Scientist: A tryptophan stands out on one helix of this site. The target is a DNA-binding GntR family transcriptional regulator from Eubacteriales, with this sequence: MDKSVKEDKFSNAYEYIKNKIILGEYLPLQDISDMELQKELGMSRTPIREAIQRLEKDSFVKIYPRKGTLVGEIDYNLVNAIYEVRLLNEPYIAVECYNRLSKEWLKKMYDSFQNPPEFKDHEEYVKYYTRLDDCLHNTVISQSQNSFLKELLNVVADHSNRIRVYCAKVNLNYTLSIEEHLEILDSMLCNNDADVLENYKMHIRNSWNNAMDLIFPKKSIL

The starting design is an 88-residue minibinder: SSSKTLNGIDLSGMSLFGLADVLFFILINLSDDDYDEIEKFDDRVMEVSLNKDKLAEVLGSIDDLEELAGMSADEIADLIAEKLREAQ

A model of the two together, with the target as the first chain:
């Protein structure tokens, strides 16, 4: 098997398993079967094992020798670690890089938050706004010219997405603040660096507090 | 193009979810279909490609979003899926 086919299979296995974890199709502490993955993906053991090892390095799974591989927990320490990295980095990237985004793109994003389609139920409402939120954050991160920061924050963004999906599952009344996003986008459209920084920080802080309150309701103290 | 950009947005280094979110945003802004149809076809494209670098390259090959004007979400998703298969 040539190197490019091996790299494709590794990448495909990694993304497949990661997507199942992020979307909550693989639940926390669920056992991951190498044998089932080989059958599902039509792959040999090597790319599957390599993908699982990378997922452990990225904190999506935990490998227990002779016992197997489990999907990682969404615990107190993970949630705090992920949001701390976001708060320390993303608002400053946004301030430095938001003017690389065309005003047309920013206006379309603003309109999508303000004028959503009709939703048949709350689940569609949450999925729509979660996808827009992720699109905004991932696009802002992608404008950084610092490859180390982009690499770090892409892993962090995947964890943040996983946390958000989990919040929606444990609380059927889960919502996102449309107004916080409109404030960020308006400050970007108005070229107001100070407001971009502060609105982005406030949004991440509020998202952090909301996730802690939803996931750990009797332990969300300071 | 050889660069992985779409409408000035650098797609390089994006995760698969980041790229899926860009595709989702394209579909809701260019399609007349309702949201249910857009979400269903977005999910299908993601199942066809698990290679983020290939997806980024395909999305970046769309030089002008106005080339997609008048296409349904289904037609756009089929175009992207076809390009992903051809990029093999």
């Amino acid at each position: 098997m040539d190197k490019s086919v091996k790299e494709d299979k590794f990448s495909n296995a990694y993304e497949y398993i990661k997507n199942k974890i992020i979307l909550g199709e693989y639940l926390p502490l669920q056992d991951i079967s190498d044998m089932e993955l080989q059958k599902e993906l039509g792959m040999s053991r090597t790319p599957i094992r390599e993908a699982i090892q990378r997922l452990e390095k990225d904190s999506f799974v935990k490998i227990y020798p002779r016992k197997g591989t489990l999907v990682g927990e969404i615990d107190y320490n993970l949630v705090n670690a992920i949001y701390e990295v976001r708060l320390l980095n993303e608002p400053y990237i946004a301030v430095e890089c938001y003017n690389r985004l065309s005003k047309e793109w920013l206006k379309k994003m603003y309109d999508s938050f303000q004028n959503p389609p009709e939703f048949k139920d709350h689940e569609e409402y949450v999925k729509y706004y979660t996808r827009l939120d992720d699109c905004l954050h991932n696009t802002v991160i992608s404008q950084s010219q610092n490859s180390f920061l982009k690499e770090l924050l892409n892993v962090v963004a995947d964890h943040s997405n996983r946390i958000r999906v989990y919040c929606a599952k444990v609380n059927l009344n889960y919502t996102l603040s449309i107004e916080e996003h409109l404030e960020i986008l308006d400050s970007m459209l108005c070229n107001n660096d100070a407001d971009v920084l502060e609105n982005y920080k406030m949004h991440i802080r509020n998202s952090w507090n909301n996730a802690m309150d939803l996931i750990f309701p009797k332990k969300s103290i300071l | 193009s050889s660069s992985k950009t779409l409408n000035g947005i650098d797609l390089s280094g994006m995760s698969l979810f980041g790229l899926a979110d860009v595709l989702f945003f394209i579909l809701i802004n260019l399609s007349d279909d309702d949201y249910d149809e857009i979400e269903k076809f977005d999910d299908r494209v993601m199942e066809v490609s698990l290679n983020k670098d290939k997806l980024a390259e395909v999305l970046g090959s769309i030089d002008d979003l106005e080339e997609l004007a008048g296409m349904s979400a289904d037609e756009i998703a089929d175009l992207i899926a076809e390009k992903l298969r051809e990029a093999q």

How do they meet?

Colleague: Nothing here comes from an assay; all structures and binding effects are predictions. The tryptophan is target Trp105, which touches binder Ile9, in a loop, and Phe25, on the first helix. The binder's second helix lies against target Glu124, Lys127, Tyr128 and Arg131.

Scientist: Call the best binder so far the reference, beginning with this one. In the first trial, does Thr5Ile undermine what it does well?

Colleague: No, it is predicted to build on it. In the binder's loop, Thr5 has no steady target contact, whereas isoleucine grazes target Ser102 and Trp105. Nearby, binder Ile9 reaches target Leu101, and the loop gains backbone hydrogen bonds to target Gln143 and Lys150, so the benefit may come from a better-seated loop. Thr5Ile joins the reference.

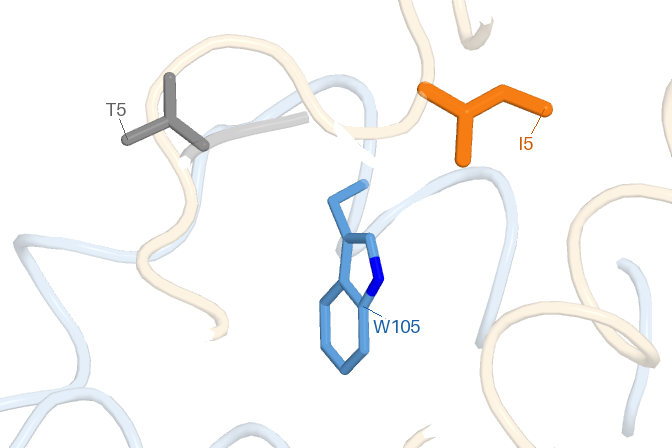
Thr5Ile near target Trp105, with the old binder laid onto the new pose, the old side chain gray, the new one orange and the target blue. Dashes in these pictures mark polar contacts in a single prediction; a bond that most other predictions lack is treated as absent in the text.

Scientist: How would you classify the effect of Leu11Met/Phe25Leu on binding?

Colleague: As a large predicted decrease. Binder Leu11, in the loop, only brushes target Ser142, while Phe25 nestles among target Trp105, Lys108, Met109 and Cys135. The variant cannot be placed reliably on the target. Losing the ring is a plausible cause, but this trial cannot separate the mutations, and neither is kept.

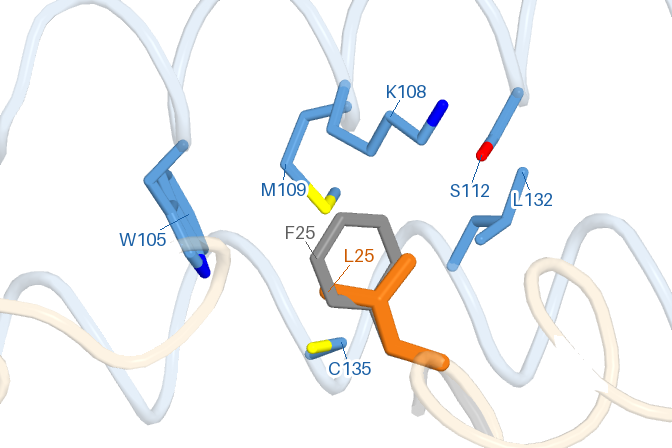
Phe25Leu with target Trp105, Lys108, Met109 and Cys135.

Scientist: Does binding drop with Phe25Asp?

Colleague: Yes, predicted binding drops sharply. Again there is no trustworthy pose from which to read new contacts. Aspartate removes the ring and offers a charge to a largely nonpolar pocket, where shedding its water would probably be costly. Phe25 stays.

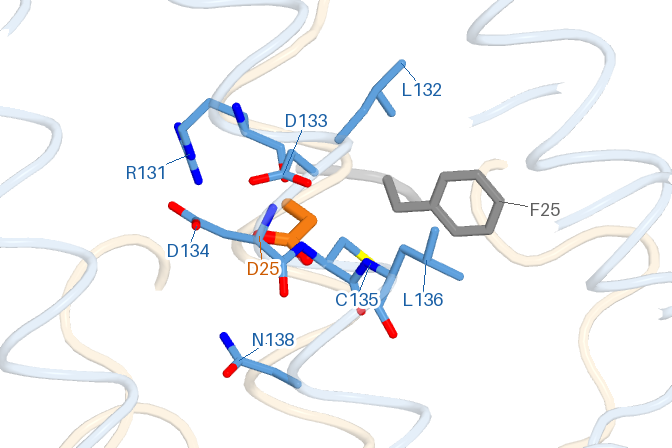
Phe25Asp, with the variant laid onto the earlier design's pose, near target Arg131, Leu132, Asp134 and Cys135.

Scientist: Would you expect Phe25Val to destabilise the complex?

Colleague: Yes, the complex is likely destabilised. Valine still touches target Trp105, Met109 and Cys135 but misses Lys108, and the binder's loop loses contacts with target Leu101, Gln143 and Lys150. Being nonpolar is apparently not enough here, so the reference stands.

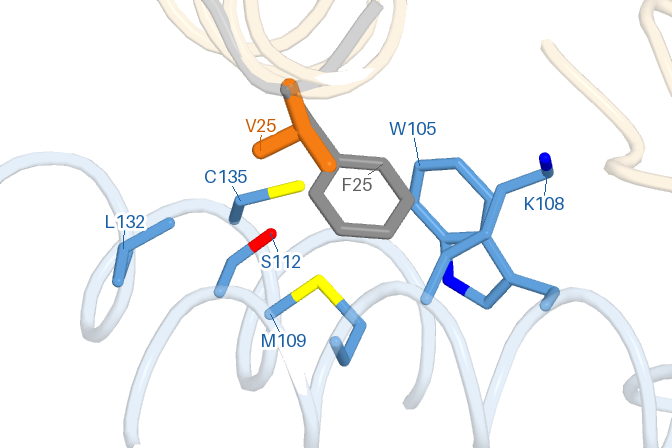
Phe25Val beside target Trp105, Lys108, Met109 and Cys135.

Scientist: What consequence does Asp10Phe have?

Colleague: Modelled binding becomes weaker. This binder loop position keeps its backbone hydrogen bonds to target Ser142 and Gln143, and the ring leans on target Arg100 and Gln143. However, target Lys150 loses both its salt bridge with Asp10 and its backbone hydrogen bond with binder Ser12. The new packing seems not to repay those losses, and Asp10 is retained.

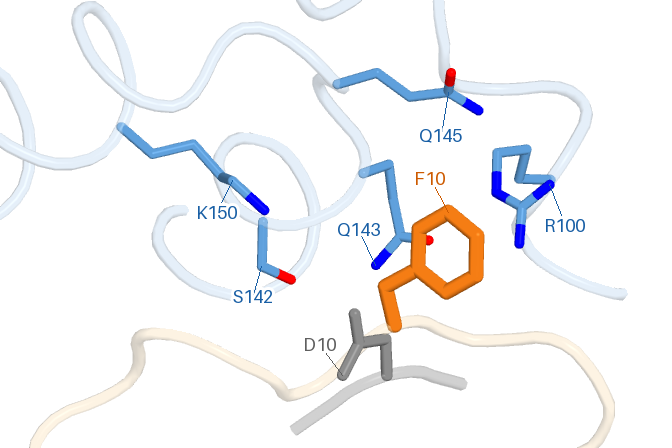
Asp10Phe with target Arg100, Ser142, Gln143 and Lys150.

Scientist: What is the expected outcome of Phe24Trp relative to the reference?

Colleague: Likely comparable. From the binder's first helix, either ring rests against target Tyr128, Arg131 and Leu132. Contacts shift elsewhere, but this patch seems to accept a larger aromatic without rewarding it. The reference keeps Phe24.

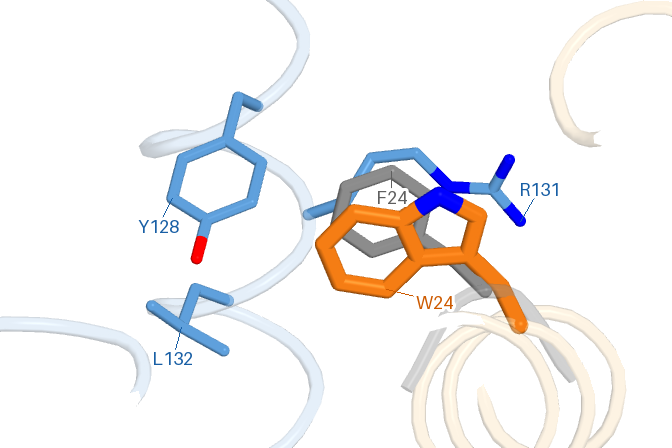
Phe24Trp with target Tyr128, Arg131 and Leu132.

Scientist: Does Phe25Met undermine the reference's hold on the target?

Colleague: Yes, it is predicted to. Methionine preserves the contacts with target Lys108, Met109 and Cys135 but loses Trp105. A flexible chain is probably a poor substitute for a rigid ring beside that tryptophan, and the mutation is set aside.

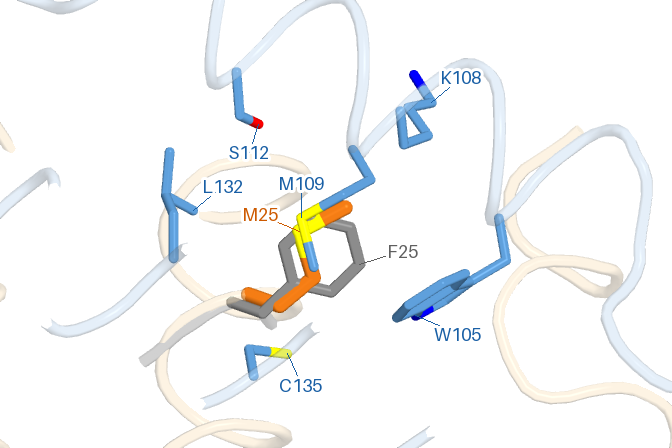
Phe25Met among target Trp105, Lys108, Met109 and Cys135.

Scientist: Is binding increased, decreased or unchanged with Phe25Tyr?

Colleague: Decreased, in the prediction. Tyrosine keeps all of phenylalanine's packing partners and adds hydrogen bonds to the backbone of target Trp105 and Met109, so the contacts don't explain the result. Perhaps accommodating the hydroxyl costs more than those bonds return. Phe25 remains.

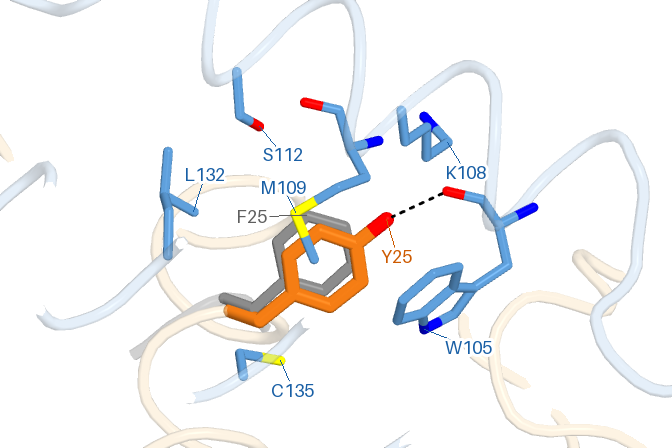
Phe25Tyr with target Trp105, Lys108, Met109 and Cys135.

Scientist: Judge Met14Thr: does binding drop?

Colleague: Yes, computed binding drops. Met14, in the binder's loop, lies against target Asn138, whereas threonine only skims target Ser142 and Asn154. The short, branched side chain probably lacks the necessary reach, and it is not adopted.

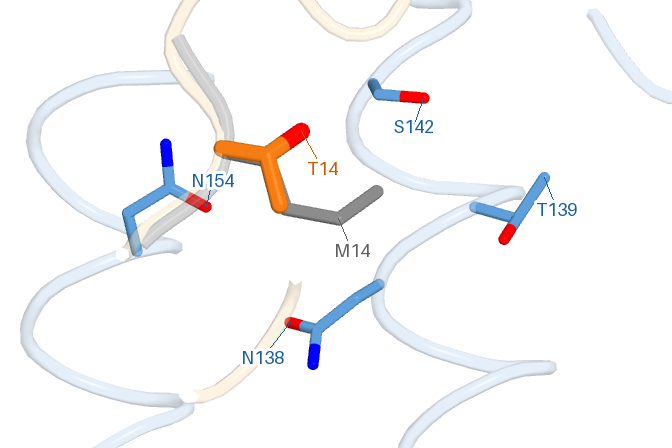
Met14Thr near target Asn138, Thr139, Ser142 and Asn154.

Scientist: Would Leu16Ala/Asn29Trp destabilise the complex?

Colleague: No, predicted stability stays about the same. Both sit on the binder's first helix. Alanine touches target Glu15 as leucine does, while tryptophan gives up asparagine's hydrogen bond to target Ser112, keeps Lys108 and adds packing against Glu104 and Trp105. The mutations could be individually neutral or could offset each other. Neither is carried forward.

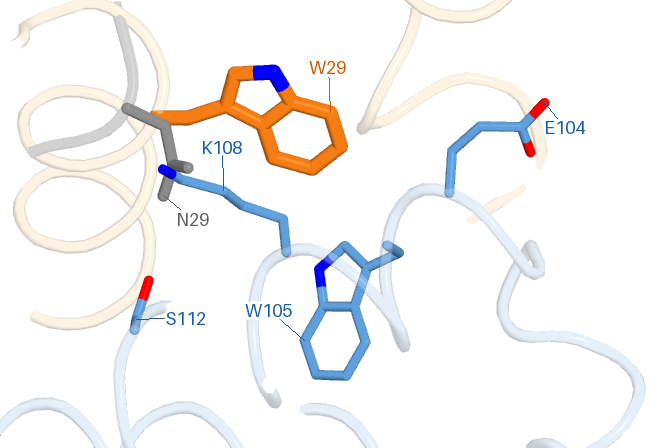
Asn29Trp with target Glu104, Trp105, Lys108 and Ser112.

Scientist: What does Phe17Asn do to binding?

Colleague: Predicted binding becomes stronger. On the binder's first helix, phenylalanine contacts target Ile22, Leu23 and Asn161; asparagine instead hydrogen-bonds to target Asn19. A small amide may suit the polar residues around it, though contacts with target Asn138, Lys150 and Asp158 disappear elsewhere, so that explanation is incomplete. Phe17Asn enters the reference.

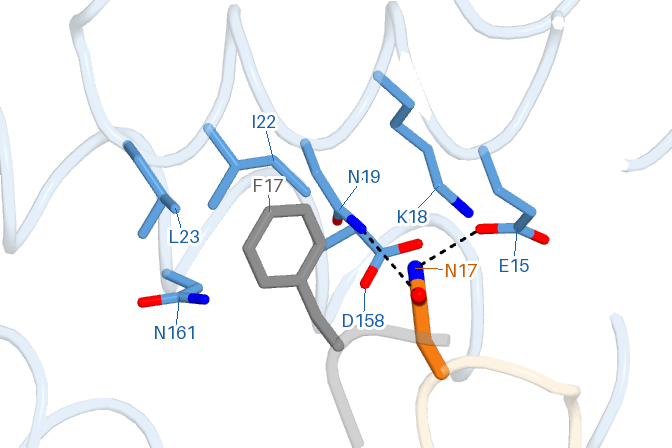
Phe17Asn near target Asn19, Ile22, Leu23, Asp158 and Asn161.

Scientist: How is Asp42Tyr expected to compare with that reference?

Colleague: It is likely an improvement. Asp42, on the binder's second helix, forms a salt bridge with target Arg131, whereas tyrosine lies against that arginine. Arg131 now pairs with binder Glu39 and loses its bonds to binder Ala20 and Asp21, while binder Leu50 reaches target Tyr16. The arginine may be well served by a ring alongside it and a charge partner nearby. Tyr42 is kept.

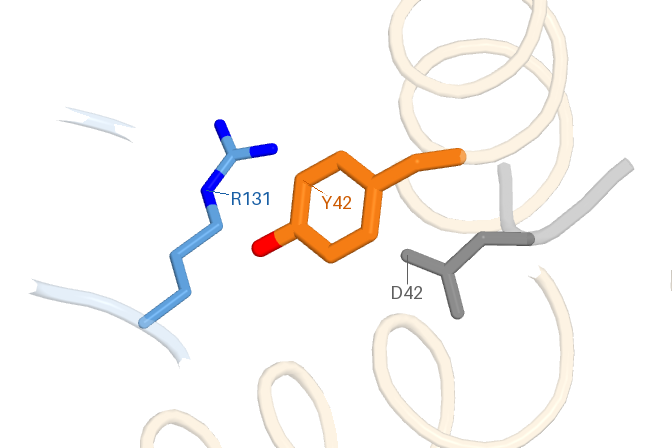
Asp42Tyr beside target Arg131.

Scientist: Does Ile5Pro/Asp21Leu undermine what the reference does well?

Colleague: Yes, severely, according to the prediction. Proline still grazes target Trp105 but no longer Lys108. On the binder's first helix, leucine removes a negative charge beside target Asp134, keeps touching Asp134 and Cys135, and adds Arg131. These contacts hardly explain so large a loss. Proline may constrain the loop, or leucine may be too bulky, and both are discarded.

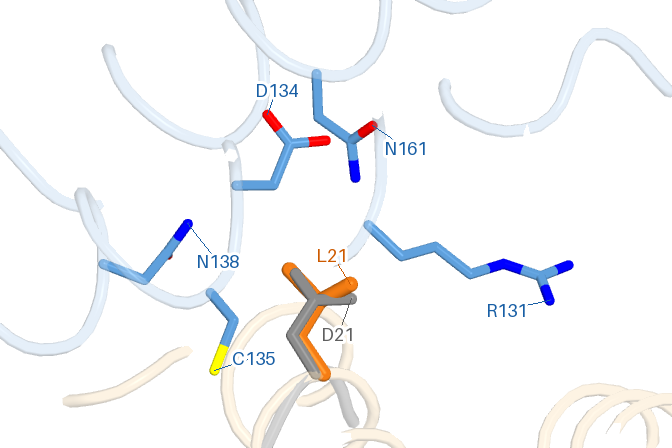
Asp21Leu with target Arg131, Asp134 and Cys135.

Scientist: How would you classify Ile9Tyr/Asp21Glu?

Colleague: Predicted binding is decreased. Tyrosine retains isoleucine's contacts with target Trp105 and Thr139, adding Leu101 and a hydrogen bond to the Ser102 backbone, but binder Asp10 loses its backbone bonds to target Ser142 and Gln143. Glutamate reaches target Arg131 while leaving a negative charge beside Asp134. Either mutation could be responsible, and the reference is unchanged.

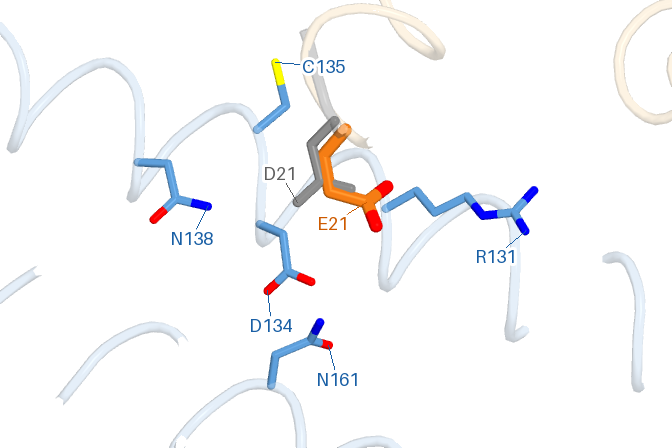
Asp21Glu near target Arg131, Asp134 and Cys135.

Scientist: Does binding drop in the Asp21Ser/Tyr35Phe trial?

Colleague: No, it is predicted to climb. Serine removes the like charge beside target Asp134 and hydrogen-bonds to the backbone of Cys135. On the binder's second helix, phenylalanine keeps tyrosine's contacts with target Glu124, Lys127 and Tyr128. Relieving repulsion without adding bulk is a reasonable explanation, but the credit belongs to the pair, and both join the reference.

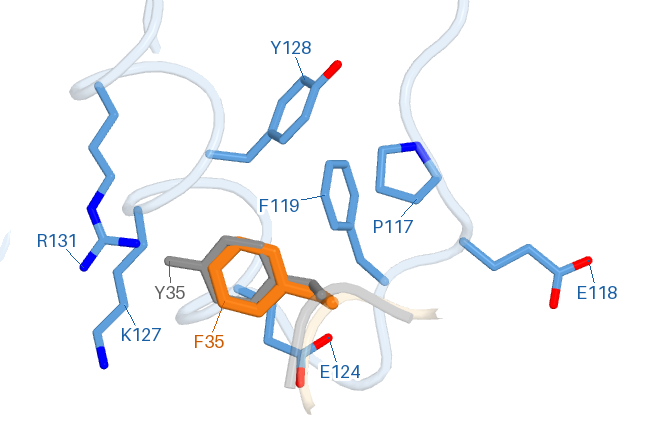
Tyr35Phe with target Glu124, Lys127 and Tyr128.

Scientist: Would you expect Met14Gln to destabilise the complex?

Colleague: No, stability likely stays about the same. Glutamine keeps methionine's contact with target Asn138 and hydrogen-bonds to Ser142, although binder Asp10 loses its backbone bond to that serine. Taken with the threonine trial, this suggests that reach matters more than polarity here. Met14 stays.

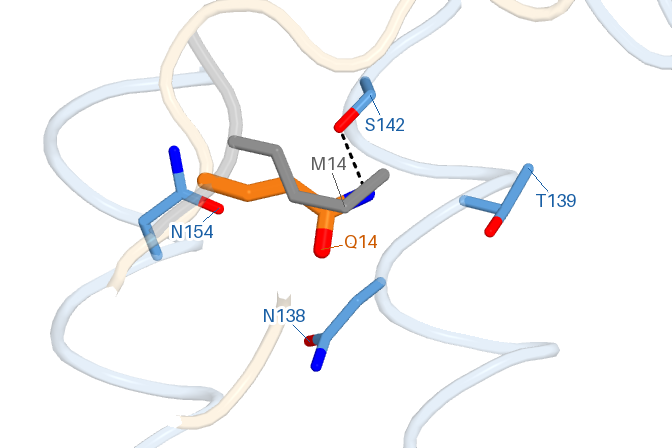
Met14Gln with target Asn138, Thr139, Ser142 and Asn154.

Scientist: What consequence does Ser21Ala have?

Colleague: Essentially none for predicted binding. Alanine still fits against target Asp134 and Cys135 but cannot make serine's side-chain hydrogen bond. That bond therefore seems dispensable, and being small and uncharged may matter more. The reference retains Ser21.

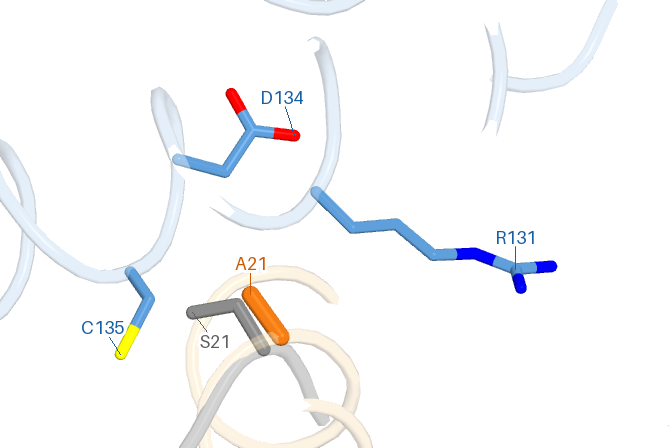
Ser21Ala beside target Arg131, Asp134 and Cys135.

Scientist: What outcome is expected for Phe25Ile?

Colleague: Binding is likely impaired relative to the reference. Isoleucine keeps target Trp105, Met109 and Cys135 but trades Lys108 for Leu132, and binder Asn29 loses its hydrogen bond to target Ser112. A branched chain apparently cannot reproduce the flat ring's fit, so Phe25 is kept.

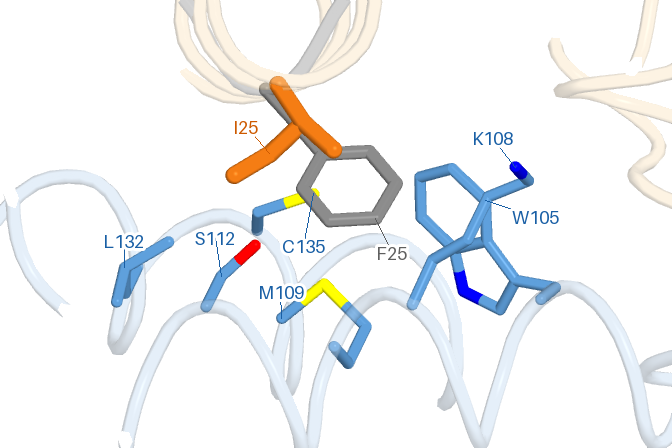
Phe25Ile among target Trp105, Lys108, Met109, Leu132 and Cys135.

Scientist: Which design ranks best overall?

Colleague: The one carrying Thr5Ile/Phe17Asn/Asp21Ser/Tyr35Phe/Asp42Tyr. It ranks far above the start in predicted binding, with a confidently modelled interface. Its sequence is: SSSKILNGIDLSGMSLNGLASVLFFILINLSDDDFDEIEKFYDRVMEVSLNKDKLAEVLGSIDDLEELAGMSADEIADLIAEKLREAQ

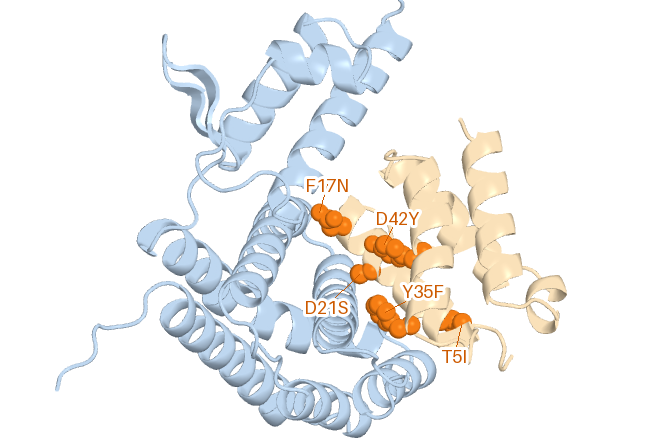
The whole final complex, with the target pale blue, the binder pale orange and side chains that differ from the start as orange spheres.

Scientist: What does this target want from a binder?

Colleague: The predictions favor phenylalanine at binder position 25, against target Trp105, Lys108, Met109 and Cys135. Aromatic rings at binder positions 24, 35 and 42 cover the patch around target Tyr128 and Arg131, with binder Glu39 pairing with the arginine. They also favor asparagine over phenylalanine at binder position 17, which in the final design bonds to target Asp158, and probably a small, uncharged residue at 21.

In the binder's loop, they favor isoleucine at 5, aspartate at 10 and a long side chain at 14, alongside backbone hydrogen bonds to target Ser142, Gln143 and Asn154. They argue against a ring at 10, a short residue at 14 and, less certainly, bulk or negative charge at 21. Most consistently, they disfavor replacing Phe25 with an aliphatic or acidic residue, or even tyrosine.